User: The target is a sigma-70 region 4 domain-containing protein from an unclassified Sphingomonas.

Target sequence: MCNKISDTEALERIAAALESMPDWPRAVFVRHRFDDADYSTIAAELRISVKLVERHFATAMLHLHRAVFEDDQP

Starting nanobody, numbered sequentially: QVQLVESGGGLVQPGGSLRLSCAASGFSSIILGRGWYRQAPGKQRELVARFILGRNPDYADSVKGRFTISGDNAKNTVYLQMNSLKPEDTAVYYCNAQGLDIEDRFQFSSYWGQGTQVTVSS

Computed backbone of the complex, before any changes:
């Protein structure tokens, strides 16, 4: 009938994705989403280019998206 | 509808203590984290304390050893215990929750309380 995962299962999958993703994507995700830091601020803090910050954020989003939708998407 | 309600602010002498509370209701999304931020006049809002998915809390350097964040999941409430308060802790304190809605779209939401004033002065 409904193939949606429960909130508890989603929480577990997201926690696991945050634990398993590489350190840079996780750091960028947390600074941007939780602290509202813009990419230039994050780049300065991490001593990397803004372009690389953007790539790390995209990587984190992919990990989180796959964690939630793995069963329903290729 | 999501509501975050802070309480426990007030006027306190230097060296004193306060305990802030943030009661939450109306969530229908996954909560990725809860936290406390503060904003003094003329300054940008800054992190005070936060935990993500039940991991060890993060604290701003300026409050480490003095402030403690904790939660009570049964009451949907997070707390901030503030000890050894200093005049530079004077600010409006906001609680925050970061949600993820997986039912409509893969969409992140940030929720903020109304703020509670903490004033540390003689």

Expert: Every structure and outcome here is a computed prediction, and none comes from a laboratory measurement.

User: What does G33K do in the binder's CDR1?

Expert: The glycine only grazes the target's F34. This mutant is favored by the calculation and becomes the baseline. K33 forms a salt bridge with the target's D36, replacing one from the binder's R45, while the binder's Y37 moves its hydrogen bonding to D36. A lysine probably helps by reaching an acidic patch that glycine cannot.

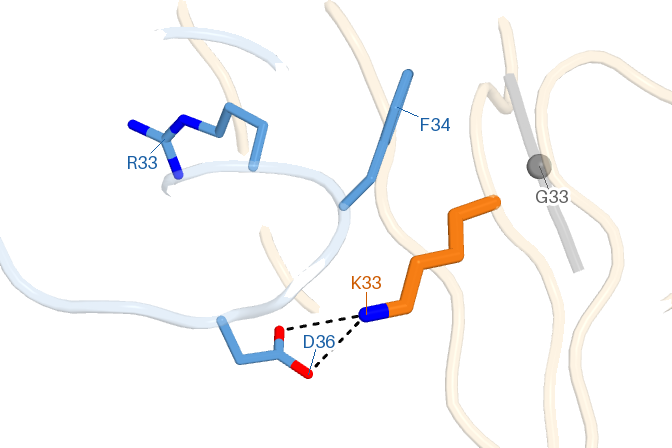
G33K is shown with the target's R33, F34 and D36, with the old side chain gray, the new one orange and target residues blue. The close-ups each come from a single predicted structure, whose polar contacts are dashed; only those that persist from model to model count as bonds in the text.

User: What about I102Y with F108T in CDR3?

Expert: I102 rests against the target's V68, and F108 against its F29, R33 and M61. The calculation disfavors the pair, so the baseline stays. The pose shifts: Y102 spreads over the target's A10, I14, V68 and F69, while T108 hydrogen-bonds to the R33 backbone but misses F29 and M61. The binder's K33 also loses its salt bridge. A small polar threonine may replace the ring poorly, though either substitution could be responsible.

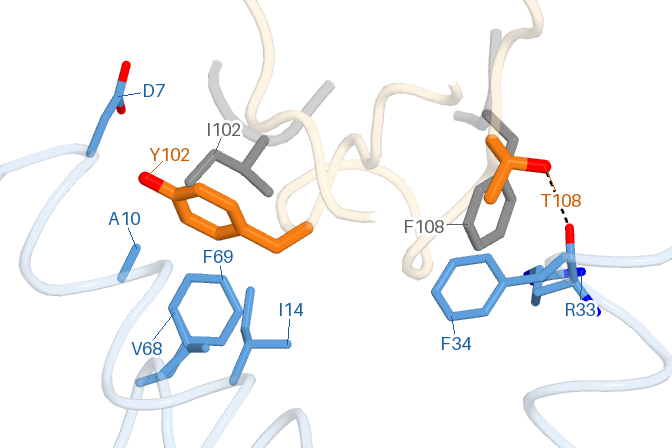
I102Y and F108T appear near the target's A10, I14, R33, F34, V68 and F69, with the old binder laid onto the new pose.

User: How does Q98D fare, also in CDR3?

Expert: Q98 lies against the target's R33 and hydrogen-bonds to its backbone. The substitution is favored by the calculation and is carried forward. D98 makes a salt bridge with that arginine, and the binder's K33 gains packing on the target's F34. Pairing opposite charges is the likely benefit.

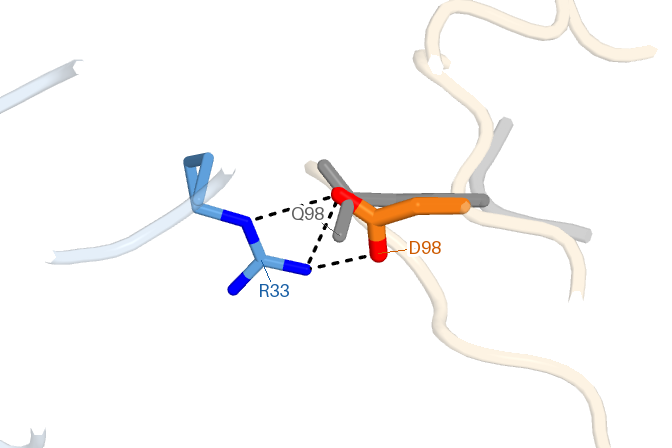
Q98D is drawn beside the target's R33.

User: And I30L together with L32Y in CDR1?

Expert: I30 sits on the target's D7, A10 and L11, and L32 touches its I14 and F34. The calculation favors this mutant, making it the baseline. L30 keeps the same partners, while Y32 leaves I14, stays on F34 and hydrogen-bonds to the target's R33. Tyrosine may suit this spot by offering both a ring and a hydroxyl, but its effect is not isolated. The gain comes even though the binder's D98 loses its salt bridge and now lies near the target's like-charged D36.

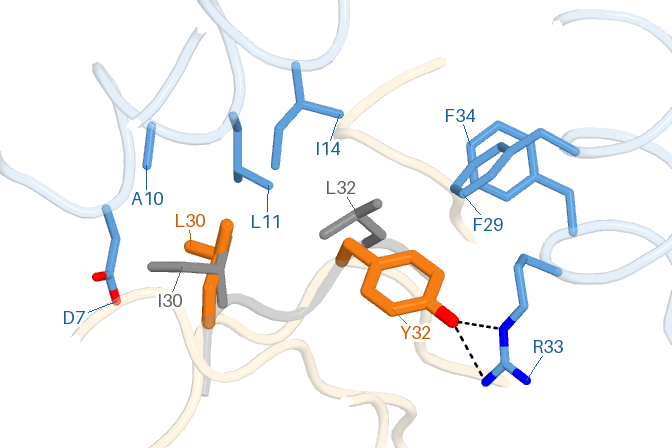
I30L and L32Y are shown with the target's D7, A10, L11, I14, R33 and F34.

User: What happens with L100I and F106L in CDR3?

Expert: L100 hardly reaches the target's I14, whereas F106 covers its M61, L64, H65, V68 and F69. This pair is strongly disfavored by the calculation and is dropped. I100 does pack against I14, but L106 retains only M61, L64 and H65, and the binder's L30 and L53 each lose a contact. Leucine may be too small for this broad, mostly nonpolar helix face.

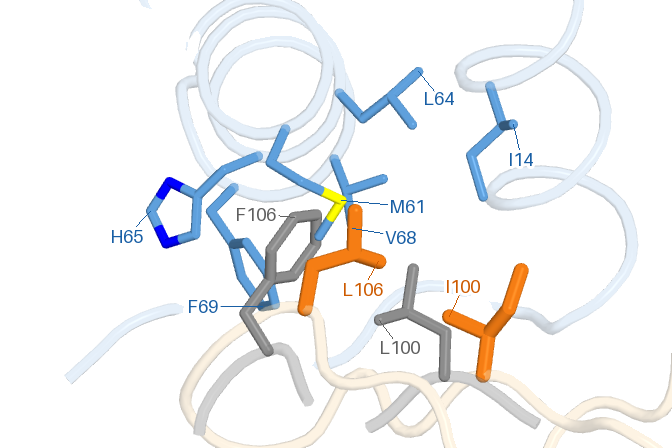
F106L and L100I appear with the target's I14, M61, L64, H65, V68 and F69.

User: Suppose L30F in CDR1 is combined with R50D in CDR2?

Expert: L30 contacts the target's D7, A10 and L11. R50 forms a salt bridge with the target's D35 and a hydrogen bond to its F34 backbone. The calculation disfavors the combination heavily, and the baseline stands. No reliable pose emerges, so there are no new contacts to read. Aspartate would plausibly repel D35, and phenylalanine might crowd the helix, but the two effects cannot be separated.

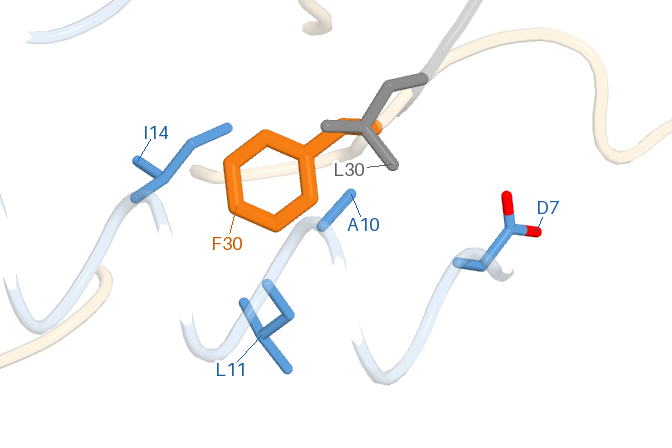
L30F is drawn with the target's D7, A10, L11 and I14.

User: What if Y32L restores the original leucine, alongside I102Y?

Expert: Y32 has its hydrogen bond to the target's R33 and its contact with F34, while I102 touches V68. The mutant is disfavored by the calculation, so neither substitution is kept. L32 touches only the target's I14, and Y102 stays on V68 while hydrogen-bonding to D7. The binder's D98 regains its salt bridge with R33, which is evidently not enough. Losing the Y32 contacts may matter, as may the extra bulk at 102.

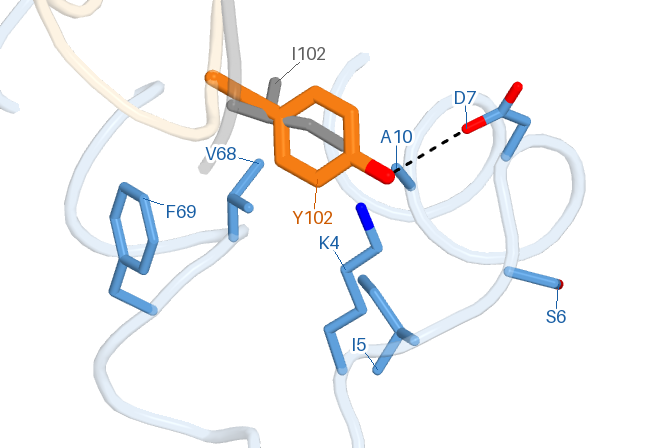
I102Y is shown among the target's K4, D7, A10, V68 and F69.

User: How about E103G with F106L?

Expert: In CDR3, E103 forms a salt bridge with the target's K4, and F106 spans the helix face from M61 to F69. Here the calculation disfavors the mutant by a wide margin, leaving the baseline in place. G103 merely brushes the target's F69, and L106 holds L64, V68 and F69 but not M61 or H65. Leucine again covers only part of the ring's footprint, and the lost charge pair may add to the cost.

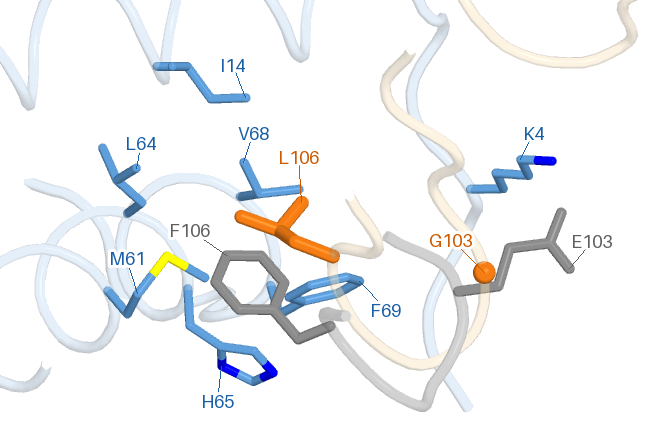
F106L and E103G appear with the target's K4, M61, L64, H65, V68 and F69.

User: And L100F paired with F106G?

Expert: L100 has only marginal contact with the target's I14, while F106 supplies the broad packing around L64 and V68. Strongly disfavored by the calculation, this mutant is set aside. The model cannot place the binder with confidence. Glycine removes the side chain at 106 altogether, and a ring at 100 apparently does not compensate, or may itself be in the way.

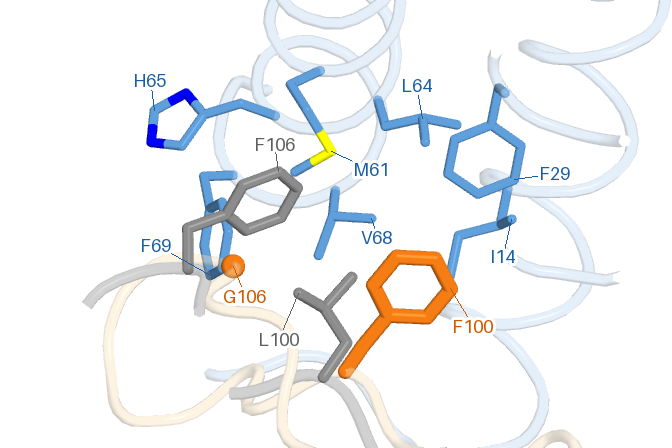
F106G and L100F are drawn with the target's I14, F29, M61, L64, H65, V68 and F69.

User: What do I52T and R55K do in CDR2?

Expert: I52 leans on the target's F34, and R55 has no consistent partner. The pair is disfavored by the calculation and is not adopted. T52 still touches F34, and K55 adds both packing there and a salt bridge with the target's D35. Elsewhere, the binder's L53 loses the target's A15, and F106 loses V68. Threonine may be a poorer neighbor for an aromatic ring, but the contacts give no clear explanation.

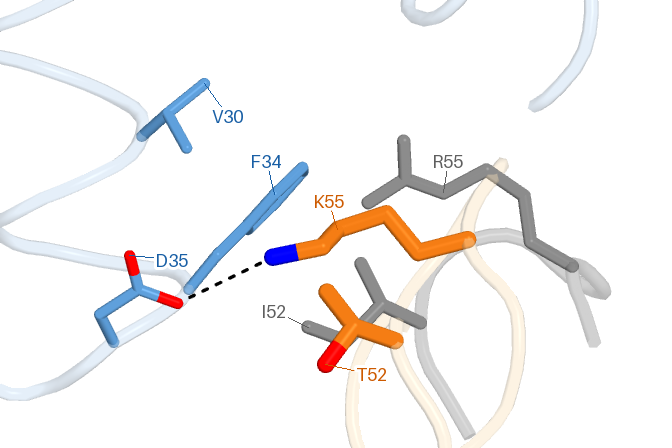
R55K and I52T are shown with the target's V30, F34 and D35.

User: How does Y32R go with F108W?

Expert: Y32 engages the target's R33 and F34, and F108 nestles among its F29, R33, F57 and M61. The calculation strongly disfavors this mutant, so the baseline holds. R32 finds no stable partner, W108 touches only R33 and F34, and the binder's R50 loses its salt bridge with D35. Arginine may be repelled by the target's R33, and tryptophan may be too large for the phenylalanine's site.

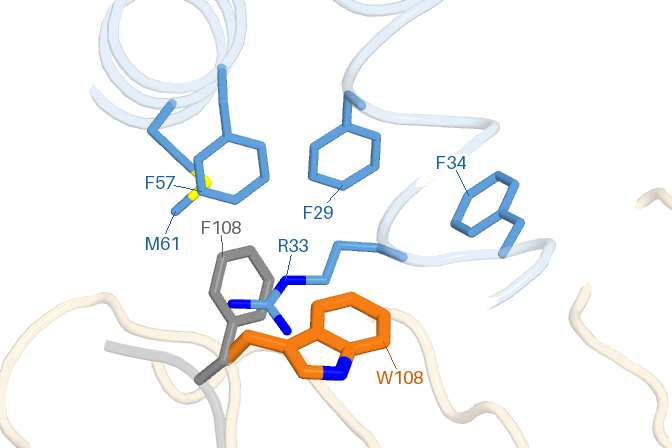
F108W appears with the target's F29, R33, F34, F57 and M61.

User: What about F106W with Q107T?

Expert: F106 lies across the target's M61, L64, H65, V68 and F69, while its CDR3 neighbor Q107 makes no lasting contact. This mutant is favored by the calculation and takes over as the baseline. W106 packs against L64, H65 and V68, and T107 remains without a partner. The contact pattern narrows, so it does not explain the gain by itself. A larger ring may cover that patch more snugly, or threonine may influence the loop's shape.

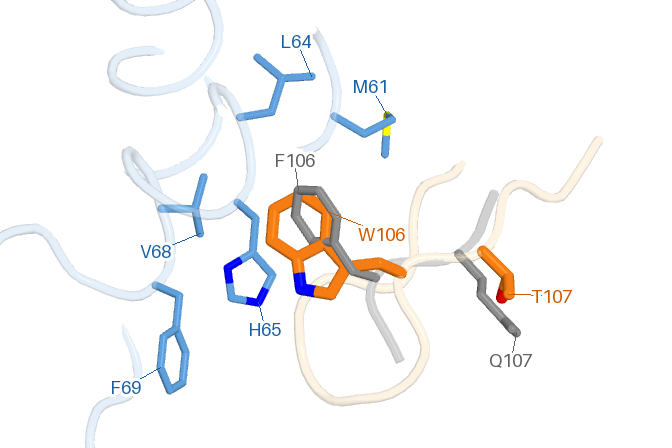
F106W and Q107T are drawn with the target's M61, L64, H65, V68 and F69.

User: And D101S with F108P in CDR3?

Expert: D101 has no regular contact with the target, whereas F108 meets its F29, R33, F57 and M61. The substitutions are heavily disfavored by the calculation and are discarded. The prediction yields no dependable pose. Proline removes the aromatic ring and constrains the backbone, which makes it the likelier culprit, although D101 could help shape the loop.

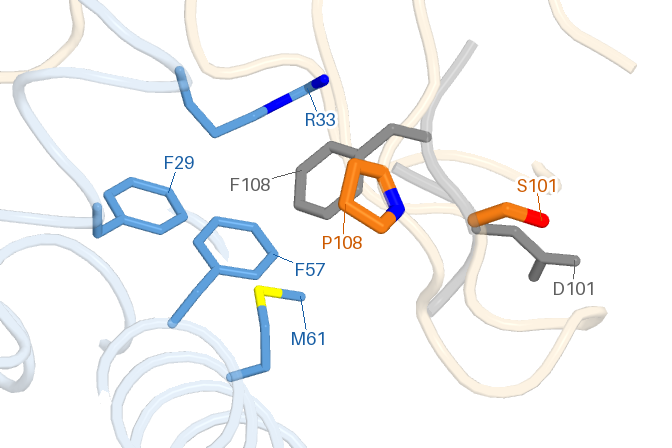
F108P and D101S are shown with the target's F29, R33, F57 and M61.

User: What if F108P comes with I102Y?

Expert: I102 touches the target's V68, and F108 occupies the site between F29, R33, F57 and M61. The calculation disfavors this mutant sharply, and the baseline is unchanged. Y102 trades V68 for the target's F69 and a hydrogen bond to D7. P108 keeps R33, F57 and M61 but loses F29, suggesting that its compact ring underfills the site.

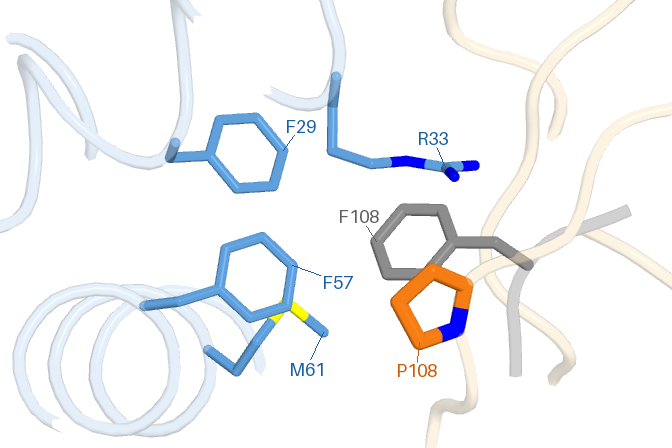
F108P appears beside the target's F29, R33, F57 and M61.

User: How do L100I and S109A fare in CDR3?

Expert: In the present baseline, L100 just skims the target's M61, and S109 has no persistent contact. The pair is disfavored by the calculation and goes no further. I100 likewise skims M61, and A109 gains no partner. The contacts do not account for the result, though an effect on loop conformation is possible.

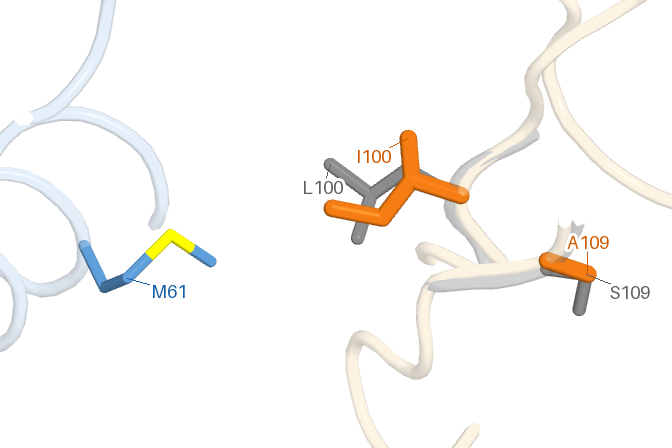
L100I and S109A are drawn with the target's M61.

User: What about L30I with F108P?

Expert: L30 rests on the target's D7, A10 and L11, and F108 on its F29, R33, F57 and M61. By a large margin, the calculation disfavors this mutant, so the baseline remains. I30 exchanges D7 for I14, P108 reaches only R33 and F57, and the binder's W106 loses the target's L64. Proline at 108 fares badly with each partner substitution, which points toward it without isolating it.

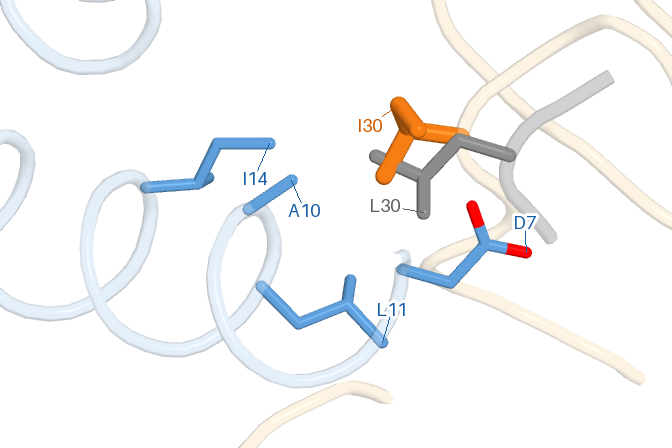
L30I is shown with the target's D7, A10, L11 and I14.

User: And I102Y alone?

Expert: I102 packs against the target's V68. The single substitution is disfavored by the calculation, so isoleucine stays. Y102 keeps V68 and adds the target's A10 and F69, while the binder's L53 gains I14. These extra contacts do not explain the decline, but a bulky, partly polar side chain may fit less comfortably. The result suggests that I102Y also contributes to the setbacks in the paired mutants containing it.

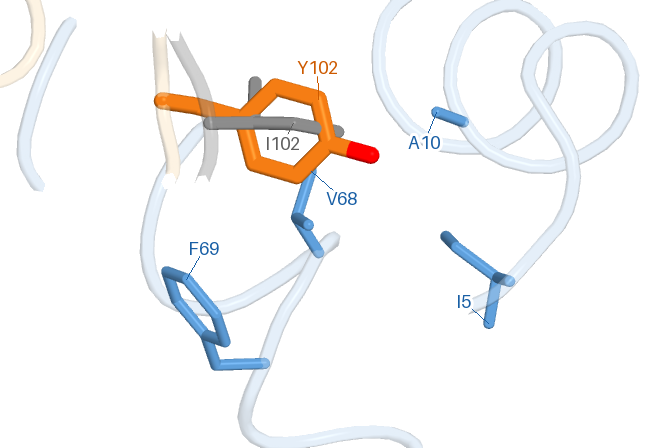
I102Y appears with the target's I5, A10, V68 and F69.

User: Which design comes out best overall?

Expert: It is the baseline carrying I30L, L32Y, G33K, Q98D, F106W and Q107T. The calculation strongly favors it over the start, and its predicted interface is confident.

Final sequence: QVQLVESGGGLVQPGGSLRLSCAASGFSSLIYKRGWYRQAPGKQRELVARFILGRNPDYADSVKGRFTISGDNAKNTVYLQMNSLKPEDTAVYYCNADGLDIEDRWTFSSYWGQGTQVTVSS

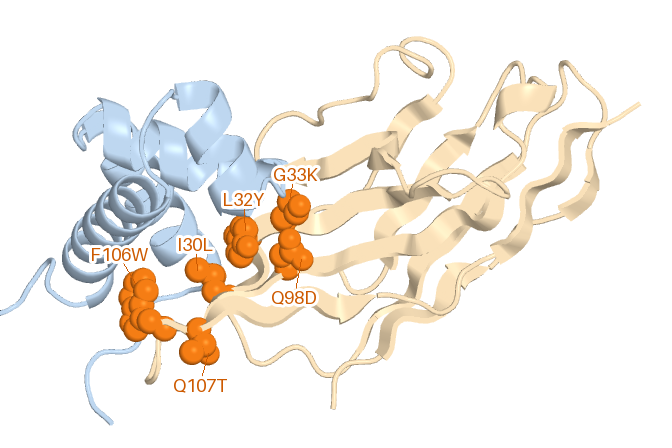
The whole final complex shows the target in pale blue and the binder in pale orange, with side chains that differ from the start as orange spheres.

User: What does this target want from a binder?

Expert: The predictions favor two aromatic anchors in CDR3: a large ring at 106 against the target's L64, H65 and V68, and phenylalanine at 108 among its F29, R33, F57 and M61. They also favor positive charges at binder positions 33 and 50, facing the target's D36 and D35, with the binder's Y37 hydrogen-bonding to D36.

Around the target's F34, the preferred design has Y32, which also hydrogen-bonds to R33, and the nonpolar I52 and L53. Aliphatic side chains at 30 and 102 meet the target's A10 and L11 patch and its V68, respectively. Aspartate is favored over glutamine at 98, although its salt bridge does not persist.

The clearest single substitution to avoid is I102Y. Evidence from pairs also argues against shrinking 106, replacing F108, making 50 acidic or putting arginine at 32. Throughout, the predictions appear to reward matching shape and charge more than simply adding contacts.